# Shaping a minibinder against a Klebsiella pneumoniae lipoprotein

The surface covered on this Klebsiella pneumoniae lipoprotein is a stretch of β-strands flanked by helix and loop, with hydrophobic side chains set among polar and charged ones. A 66-residue minibinder lays two helices and their connecting loop across it. All structures and binding effects here are computed from modelled interfaces, not measured.

Target sequence: MKYQEMKLYFDKNKGLKSVFVSADVDSSQQAYKVDDGREALALYNEEVKVLDREYGPATIKEEFIAEKGKFYQSLSACIAKQQEWYNKRLDLNKITNCSTWQRTYKKGRVTVLLYIEPRQVSKHYIYK

Starting binder sequence: MSSSGAVELDDEDVERLDLAVDLLDYVAENRASGSIDSEAAYRIKRQAYNLIWIVPRRARERAARQ

In silico complex, binder last:
């Protein structure tokens, strides 16, 4: 797999502020039928090894899927709930069941967010 | 008069909330300066809200474990 997107964000006075990198996982009939997140998790776990080496252990791990056996569906449902909350009022109890798969790393002025969106693994480097 | 329904937070909950605040502050600052676009802001805000939304769930799970 290779990254399909890279975006760099600059401040003219302070320099590099953020780097966003993402990689799509290939969709297969089996990945939709089983919905165990195997392709995303494989790439995510490879990135965890790299980040653990470079930044040390993640400071925060939130690896939770609300409905077992529905990995991508659960992540998609969470994104839909977030959009509904952002645009409309939503009961807090509905958002407390949101599925997430993410780790955060900190070293010096750098924060790295590694996370899975449905069928995409993303990294966001944030420079303070 | 006191709130008997208050959710107890552990150190990990506080870490998640601290990070969420840091991310939202970062977005606010860099949106105002124009250093990030609306797409980057949305992505970072979503991660911050994930951290906030998880805290009550974690607290309920601790309470249920007894």
């Amino acid at each position: 797999m290779k990254y399909q997107e890279m975006k760099l964000y600059f401040d003219k006075n302070k320099g590099l502020k953020s780097v966003f990198v993402s990689a799509d996982v290939d969709s297969s009939q089996q990945a939709y039928k089983v919905d165990d997140g195997r392709e995303a998790l494989a790439l995510y776990n490879e990135e965890v090894k790299v980040l653990d080496r470079e930044y040390g252990p993640a400071t925060i791990k939130e690896e939770f899927i609300a409905e077992k056996g529905k990995f991508y569906q659960s992540l998609s449902a969470c994104i839909a709930k977030q959009q509904e909350w952002y645009n409309k009022r939503l009961d807090l109890n509905k958002i407390t069941n949101c599925s997430t798969w993410q780790r955060t790393y900190k070293k010096g002025r750098v924060t790295v967010l590694l996370y899975i969106e449905p069928r995409q693994v993303s990294k966001h480097y944030i420079y303070k | 008069m006191s709130s008997s329904g208050a959710v107890e937070l552990d150190d990990e909950d506080v870490e998640r909330l601290d990070l969420a605040v840091d991310l939202l502050d970062y977005v606010a600052e860099n949106r105002a300066s124009g250093s990030i676009d609306s797409e980057a802001a949305y992505r970072i805000k979503r991660q911050a809200y994930n951290l906030i939304w998880i805290v009550p769930r974690r607290a309920r799970e601790r309470a249920a474990r007894q």

Each round makes substitutions in the working design, the best binder so far, and is compared with it.

## Round 1: Y to H at position 26, N to Q at position 30

This variant is predicted to preserve affinity. In the binder's first helix, H26 keeps the tyrosine's hydrogen bond to the backbone of target K17 and its packing on target I126. The longer Q30 hydrogen-bonds to target S18, but contacts lapse elsewhere, perhaps offsetting the gain. The working design stays.

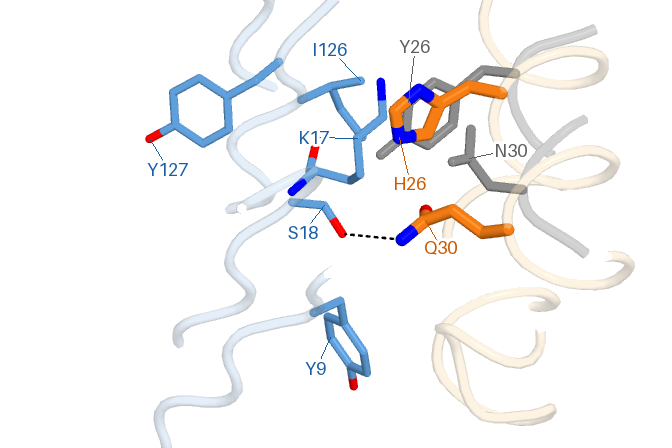
Y to H at 26 and N to Q at 30 near target K17, S18 and I126, with old side chains gray, new ones orange and target residues blue. Each close-up shows one of several predicted models, with close polar atoms joined by dashes; the discussion ignores those that don't recur across predictions.

## Round 2: L to D at position 19, R to E at position 46

With these substitutions, the complex is predicted to form far less readily, and no reliable pose emerges. Binder L19 had rested on target I60 and T104, while R46, in the second helix, formed a salt bridge with target E117. Burying a carboxylate and facing one acid with another could each be costly. Both are dropped.

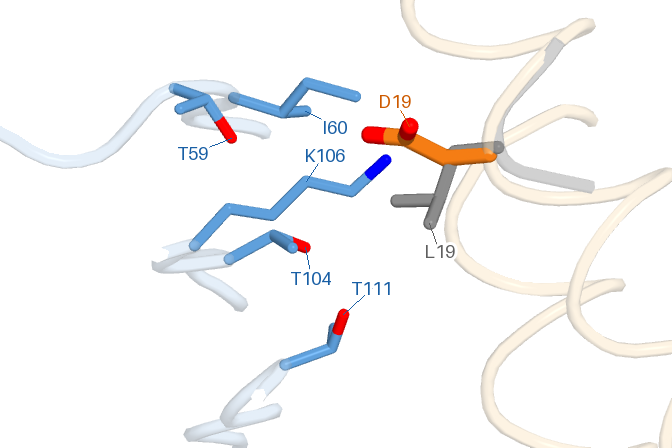
L to D at 19, overlaid on the earlier pose near target I60 and T104.

## Round 3: R to Q at position 16

As for this substitution, the binder is expected to bind worse. Binder R16 forms a salt bridge with target E62 and a hydrogen bond to the backbone of target K61. Glutamine keeps the packing but offers only a neutral hydrogen bond to E62, and binder R57 also loses its bridge to that residue. The charge appears useful, and arginine stays.

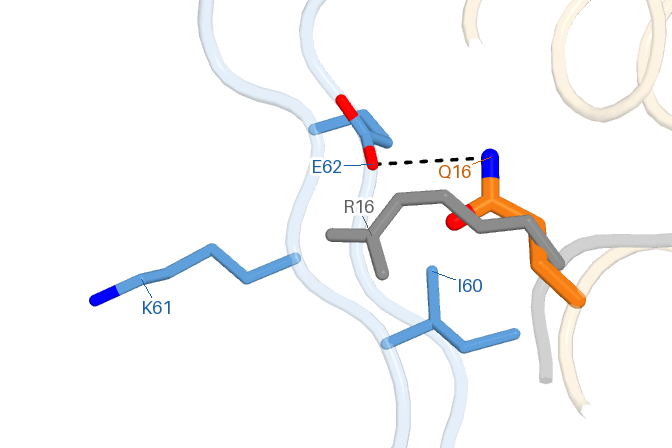
R to Q at 16 beside target I60, K61 and E62.

## Round 4: R to K at position 46, L to Y at position 51

The prediction classes this pair as affinity-preserving. Binder K46 retains the salt bridge to target E117 but loses the packing on I79. Binder Y51 still touches target I60, reaches E62 and Q102, and hydrogen-bonds to T104. The extra contacts bring no net advantage, and neither substitution is kept.

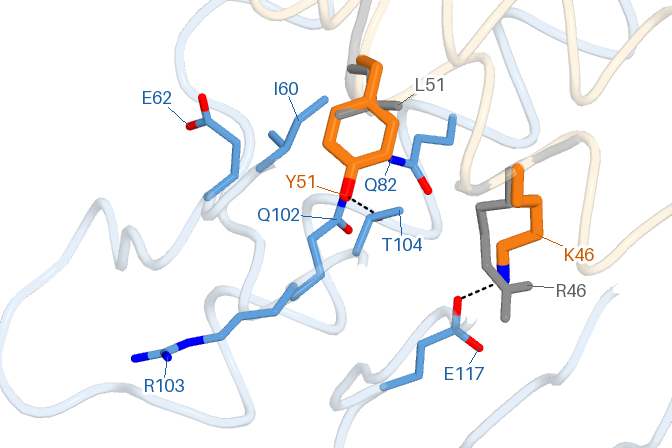
L to Y at 51 and R to K at 46 near target I60, T104 and E117.

## Round 5: W to Y at position 53, R to T at position 60

If the binder takes these substitutions, its modelled complex forms far less readily, with no dependable pose. Binder W53 had nestled among target Q82, W85, I95 and C98, whereas binder R60 only grazed target T96. Losing the broad indole ring is the likelier cause, though the pairing leaves that unproven. Both are discarded.

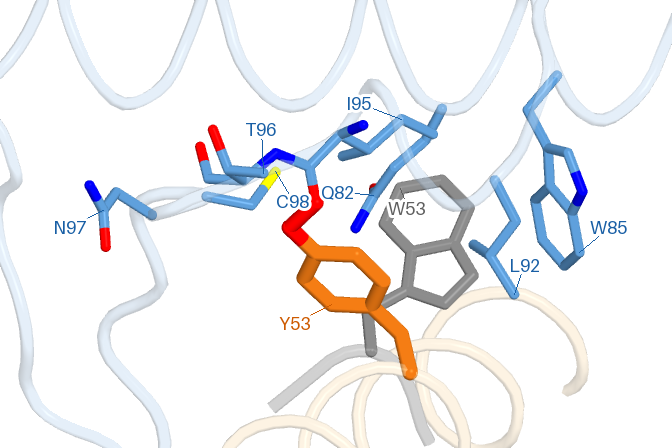
W to Y at 53 among target Q82, W85, I95 and C98.

## Round 6: R to F at position 46, Q to I at position 47

Here the binder ends up with weaker predicted binding. Binder F46 lies against target Q82, giving up I79 and the salt bridge to E117. Binder I47 keeps the glutamine's contacts with target L113 and Y115 and adds Q102. The lost charge pair may be responsible, although binder W53 also slips off target W85. The working design is unchanged.

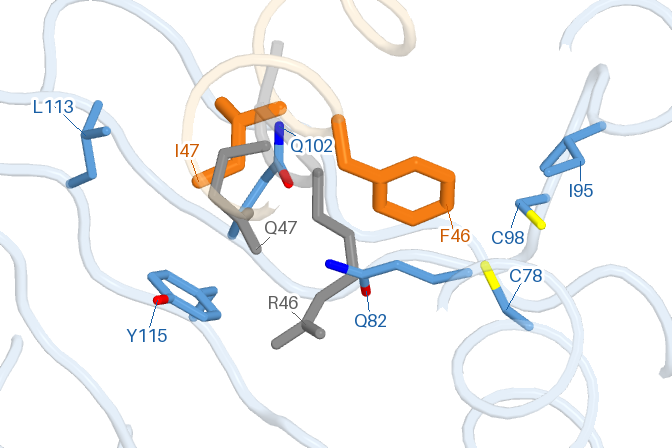
Q to I at 47 and R to F at 46 near target Q82, Q102, L113 and Y115.

## Round 7: D to K at position 37, Y to L at position 49

This variant is modelled as affinity-lowering. In the binder's loop, K37 still touches target Y9 but lacks the aspartate's hydrogen bond to it. Binder L49 keeps contact with target W85 and adds Q82 and L92, while binder W53 loses W85. Either disturbance could explain the decline, and the pair is set aside.

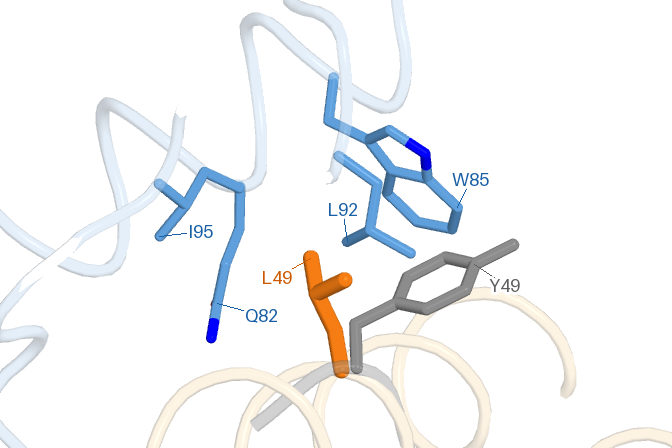
Y to L at 49 beside target Q82, W85 and L92.

## Round 8: Q to V at position 47

With valine here, the complex is expected to form more readily. Binder V47 packs on target L113 and Y115, as glutamine did, and now also on Q102, to which its backbone hydrogen-bonds. Binder I44 gains contact with target L113 as well. A compact nonpolar group probably suits this hydrophobic patch better than an amide, which is costly to strip of water. V47 joins the working design.

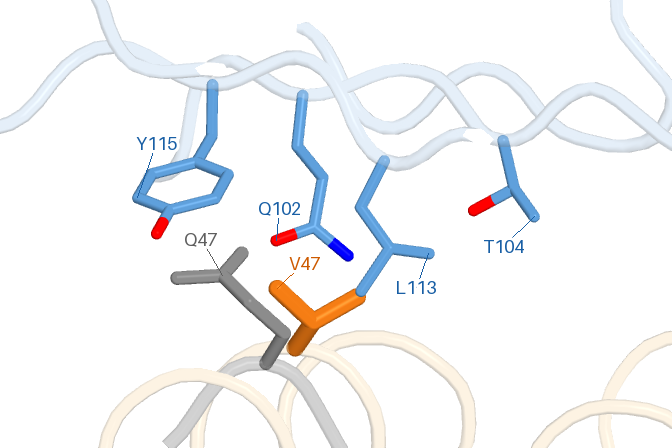
Q to V at 47 against target Q102, L113 and Y115.

## Round 9: I to D at position 36

After this substitution, the binder is predicted to bind far worse and cannot be placed with confidence. Binder I36, in the loop, had packed on the ring of target Y9. Aspartate replaces that greasy surface with a charge that prefers water, plausibly unseating the loop. Isoleucine stays.

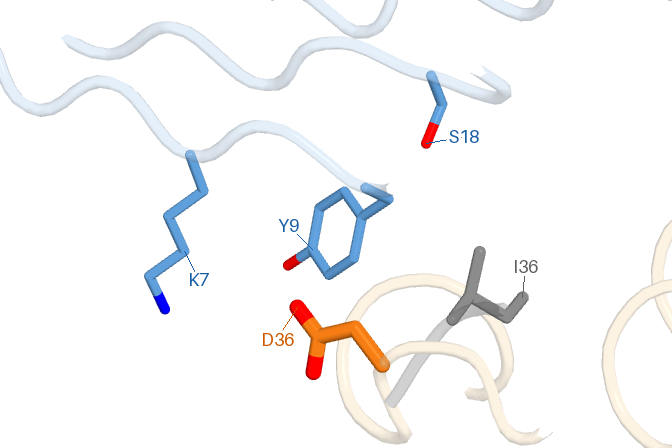
I to D at 36, overlaid on the earlier pose near target Y9.

## Round 10: L to Y at position 19, R to M at position 46

This pair is predicted to lower affinity sharply. Binder Y19 extends beyond the leucine's contacts with target T104 and K106 to T59, I60, T111 and the Y105 backbone. Binder M46 keeps only target Q82, losing I79 and the E117 salt bridge. Other first-helix contacts vanish, so the bulky ring may displace that helix, though the lost charge could matter as much. Neither is retained.

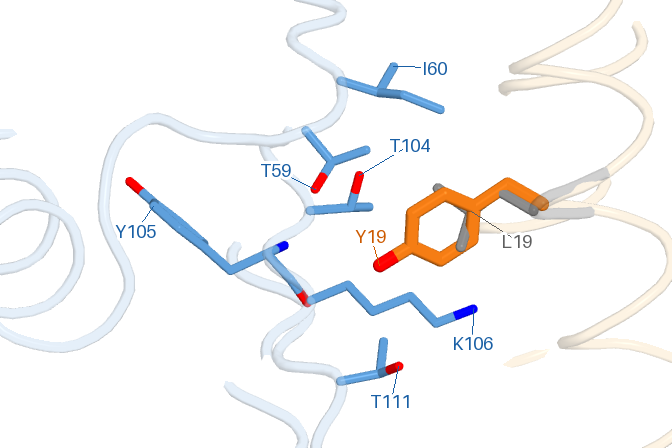
L to Y at 19 among target T59, I60, T104 and K106.

## Round 11: L to I at position 19, I to K at position 36

If the binder undergoes both substitutions, its complex is computed to form far less readily, and the pose becomes uncertain. Binder L19 had touched target T104 and K106, and binder I36 target Y9. Isoleucine is a conservative replacement, so suspicion falls on the lysine, which echoes round 9 by putting a charge at 36. The pair is dropped.

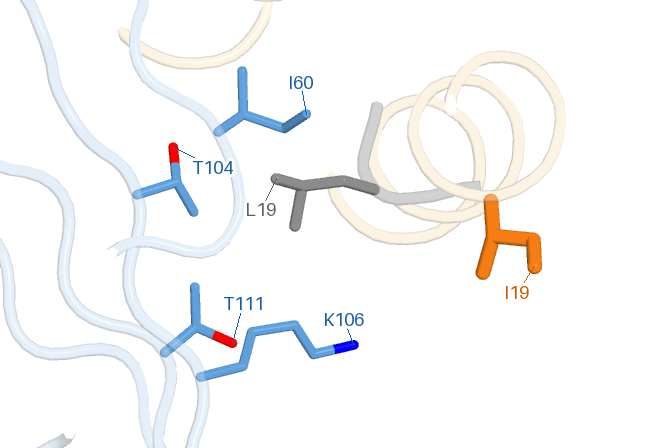
L to I at 19, overlaid on the earlier pose near target T104 and K106.

## Round 12: S to A at position 33

As for alanine here, predicted binding is about as good as before. Binder S33, late in the first helix, only brushes target D11, and alanine makes no lasting contact. The hydroxyl seems to contribute little, and the working design stands.

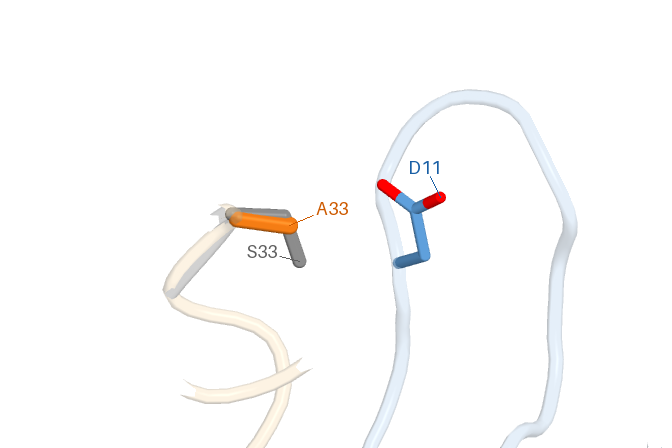
S to A at 33 near target D11.

## Round 13: E to M at position 12, L to Y at position 23

This variant is modelled as strongly affinity-lowering. Binder M12 largely loses the glutamate's contact with target I60. Binder Y23 stays on target L113 and hydrogen-bonds to T104, but binder D22 loses a salt bridge to target K106. The larger ring may crowd the first helix, although its effect is not isolated. Both are discarded.

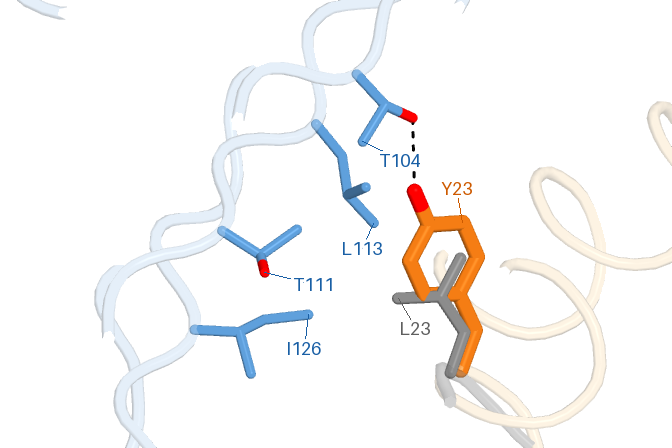
L to Y at 23 near target T104 and L113.

## Round 14: R to Y at position 43

With this substitution, the complex is predicted to form less readily. Binder R43 packs on target F20 and pairs with E117, despite lying near the positive K7. Tyrosine keeps F20 and touches Y115 and E117, but forms no salt bridge. The charge pair seems worth more than the added packing, so arginine remains.

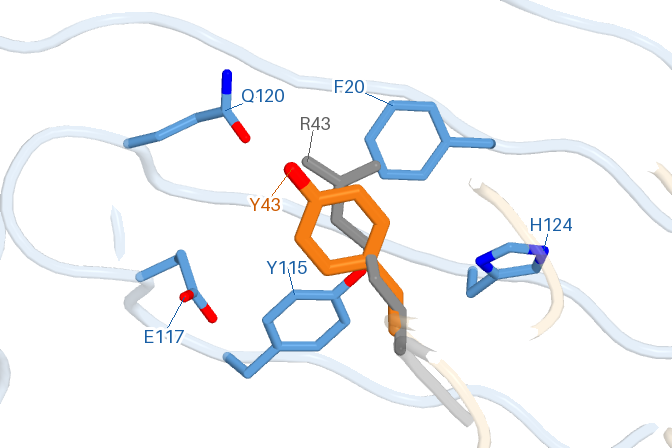
R to Y at 43 against target F20, Y115 and E117.

## Round 15: S to D at position 38, I to G at position 54

Here the binder ends up binding better in the prediction. Binder S38 had no stable partner, whereas D38 hydrogen-bonds to target Y86. Binder position 54 only skims target E62 before and after, but binder R57 regains its salt bridge to that residue. The new bond or the freed space could each help, and both substitutions enter the working design.

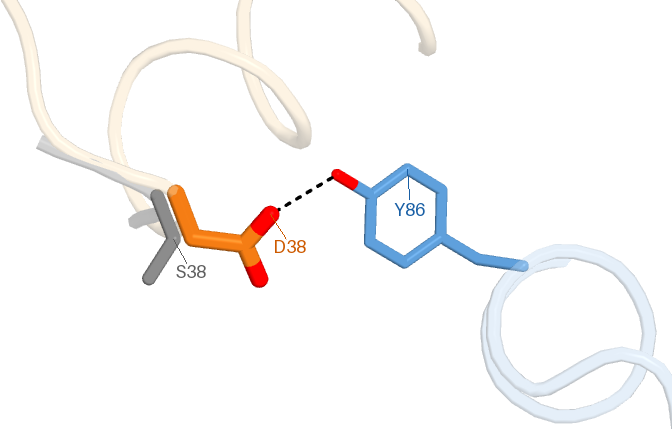
S to D at 38 beside target Y86.

## Round 16: L to V at position 19, E to Y at position 39

The prediction marks this pair as affinity-preserving. The shorter binder V19 loosens contact with target I60 and T104. Binder Y39 gives up a salt bridge to target K7, escapes the like-charged E5, hydrogen-bonds to Q83 and packs on Y86. Gains and losses may cancel, and neither is adopted.

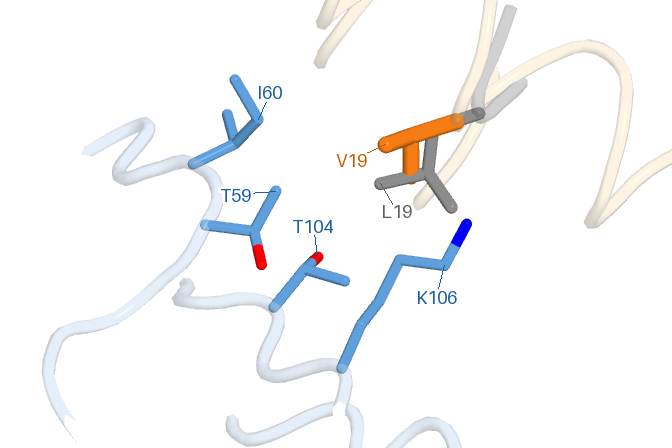
L to V at 19 near target I60 and T104.

## Round 17: Y to F at position 42

If the binder loses this hydroxyl, its complex is expected to form as readily as before. Binder F42 forfeits a hydrogen bond to the backbone of target Q83, yet still packs on Q83 and Y86 and adds Q82. The ring appears to do most of the work. Tyrosine stays.

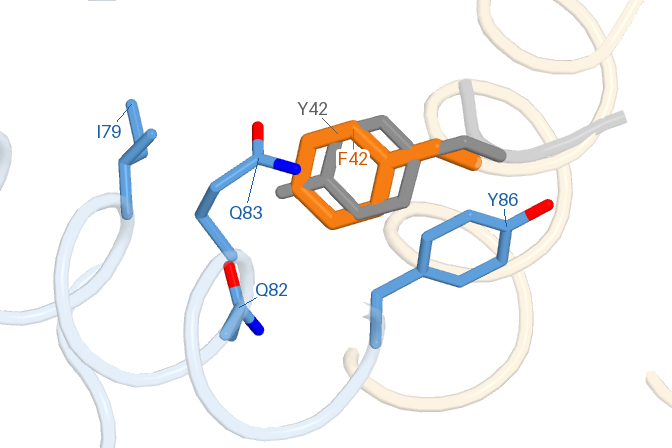
Y to F at 42 against target Q82, Q83 and Y86.

## Round 18: L to T at position 19, Y to W at position 26

As for this pair, the binder is predicted to bind better. Binder T19 keeps target I60 and exchanges T104 for packing and a hydrogen bond with K106. Binder W26 covers target K17 and I126, adds S18, and shifts its hydrogen bond from the backbone of K17 to that of Y127. A small hydroxyl-bearing residue and a broader ring plausibly both fit, though their shares are unknown. Both are carried forward.

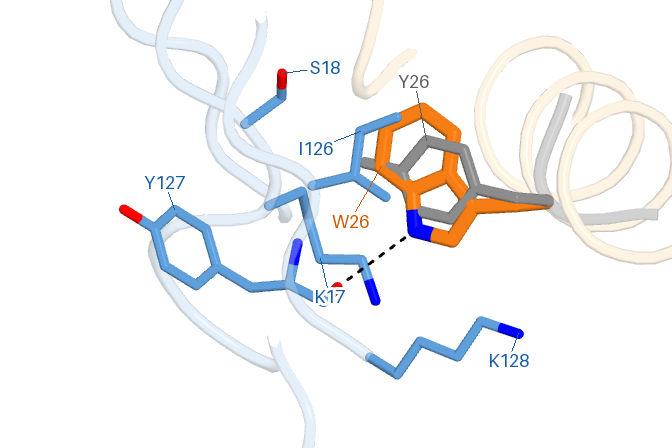
Y to W at 26 among target K17, S18, I126 and Y127.

## What this target wants from a binder

The best design overall carries T19, W26, D38, V47 and G54. Its modelled interface is confident, and its predicted binding is far better than at the start.

Final binder sequence: MSSSGAVELDDEDVERLDTAVDLLDWVAENRASGSIDDEAAYRIKRVAYNLIWGVPRRARERAARQ

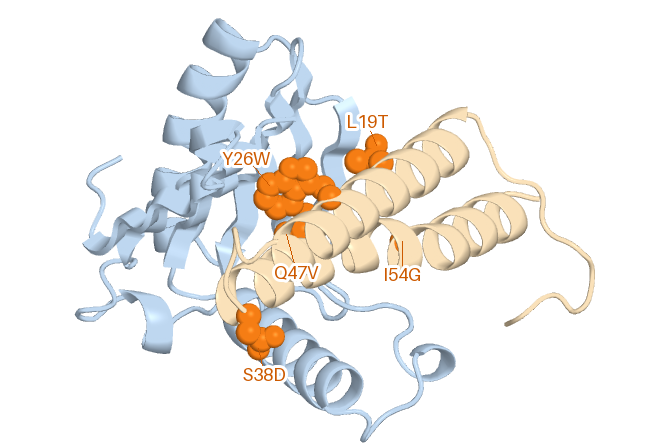
The final complex, with the target pale blue, the binder pale orange and side chains that differ from the start as orange spheres.

The predictions favor nonpolar contacts with the target's strands: binder I36 on target Y9 and a compact V47 on target L113 and Y115. Less certainly, they favor binder L23 on target L113, and large rings at binder positions 53, against target W85 and I95, and 26, against target I126.

They also favor positive charges facing the target's acids, with binder R16 at target E62 and binder R43 and R46 at target E117. Lysine appears tolerable at 46. Binder position 19 seems to suit a modest, uncharged side chain such as threonine, and D38 and G54 are favored as a pair. The hydroxyls at binder positions 33 and 42 look dispensable.

The predictions argue against a charge at binder position 36 and against neutralizing 16, 43 or 46. On the evidence of paired substitutions, they also disfavor tyrosine at 19, 23 or 53 and aspartate at 19. Extra contacts alone do not reliably improve predicted binding, particularly when they come at the cost of a salt bridge.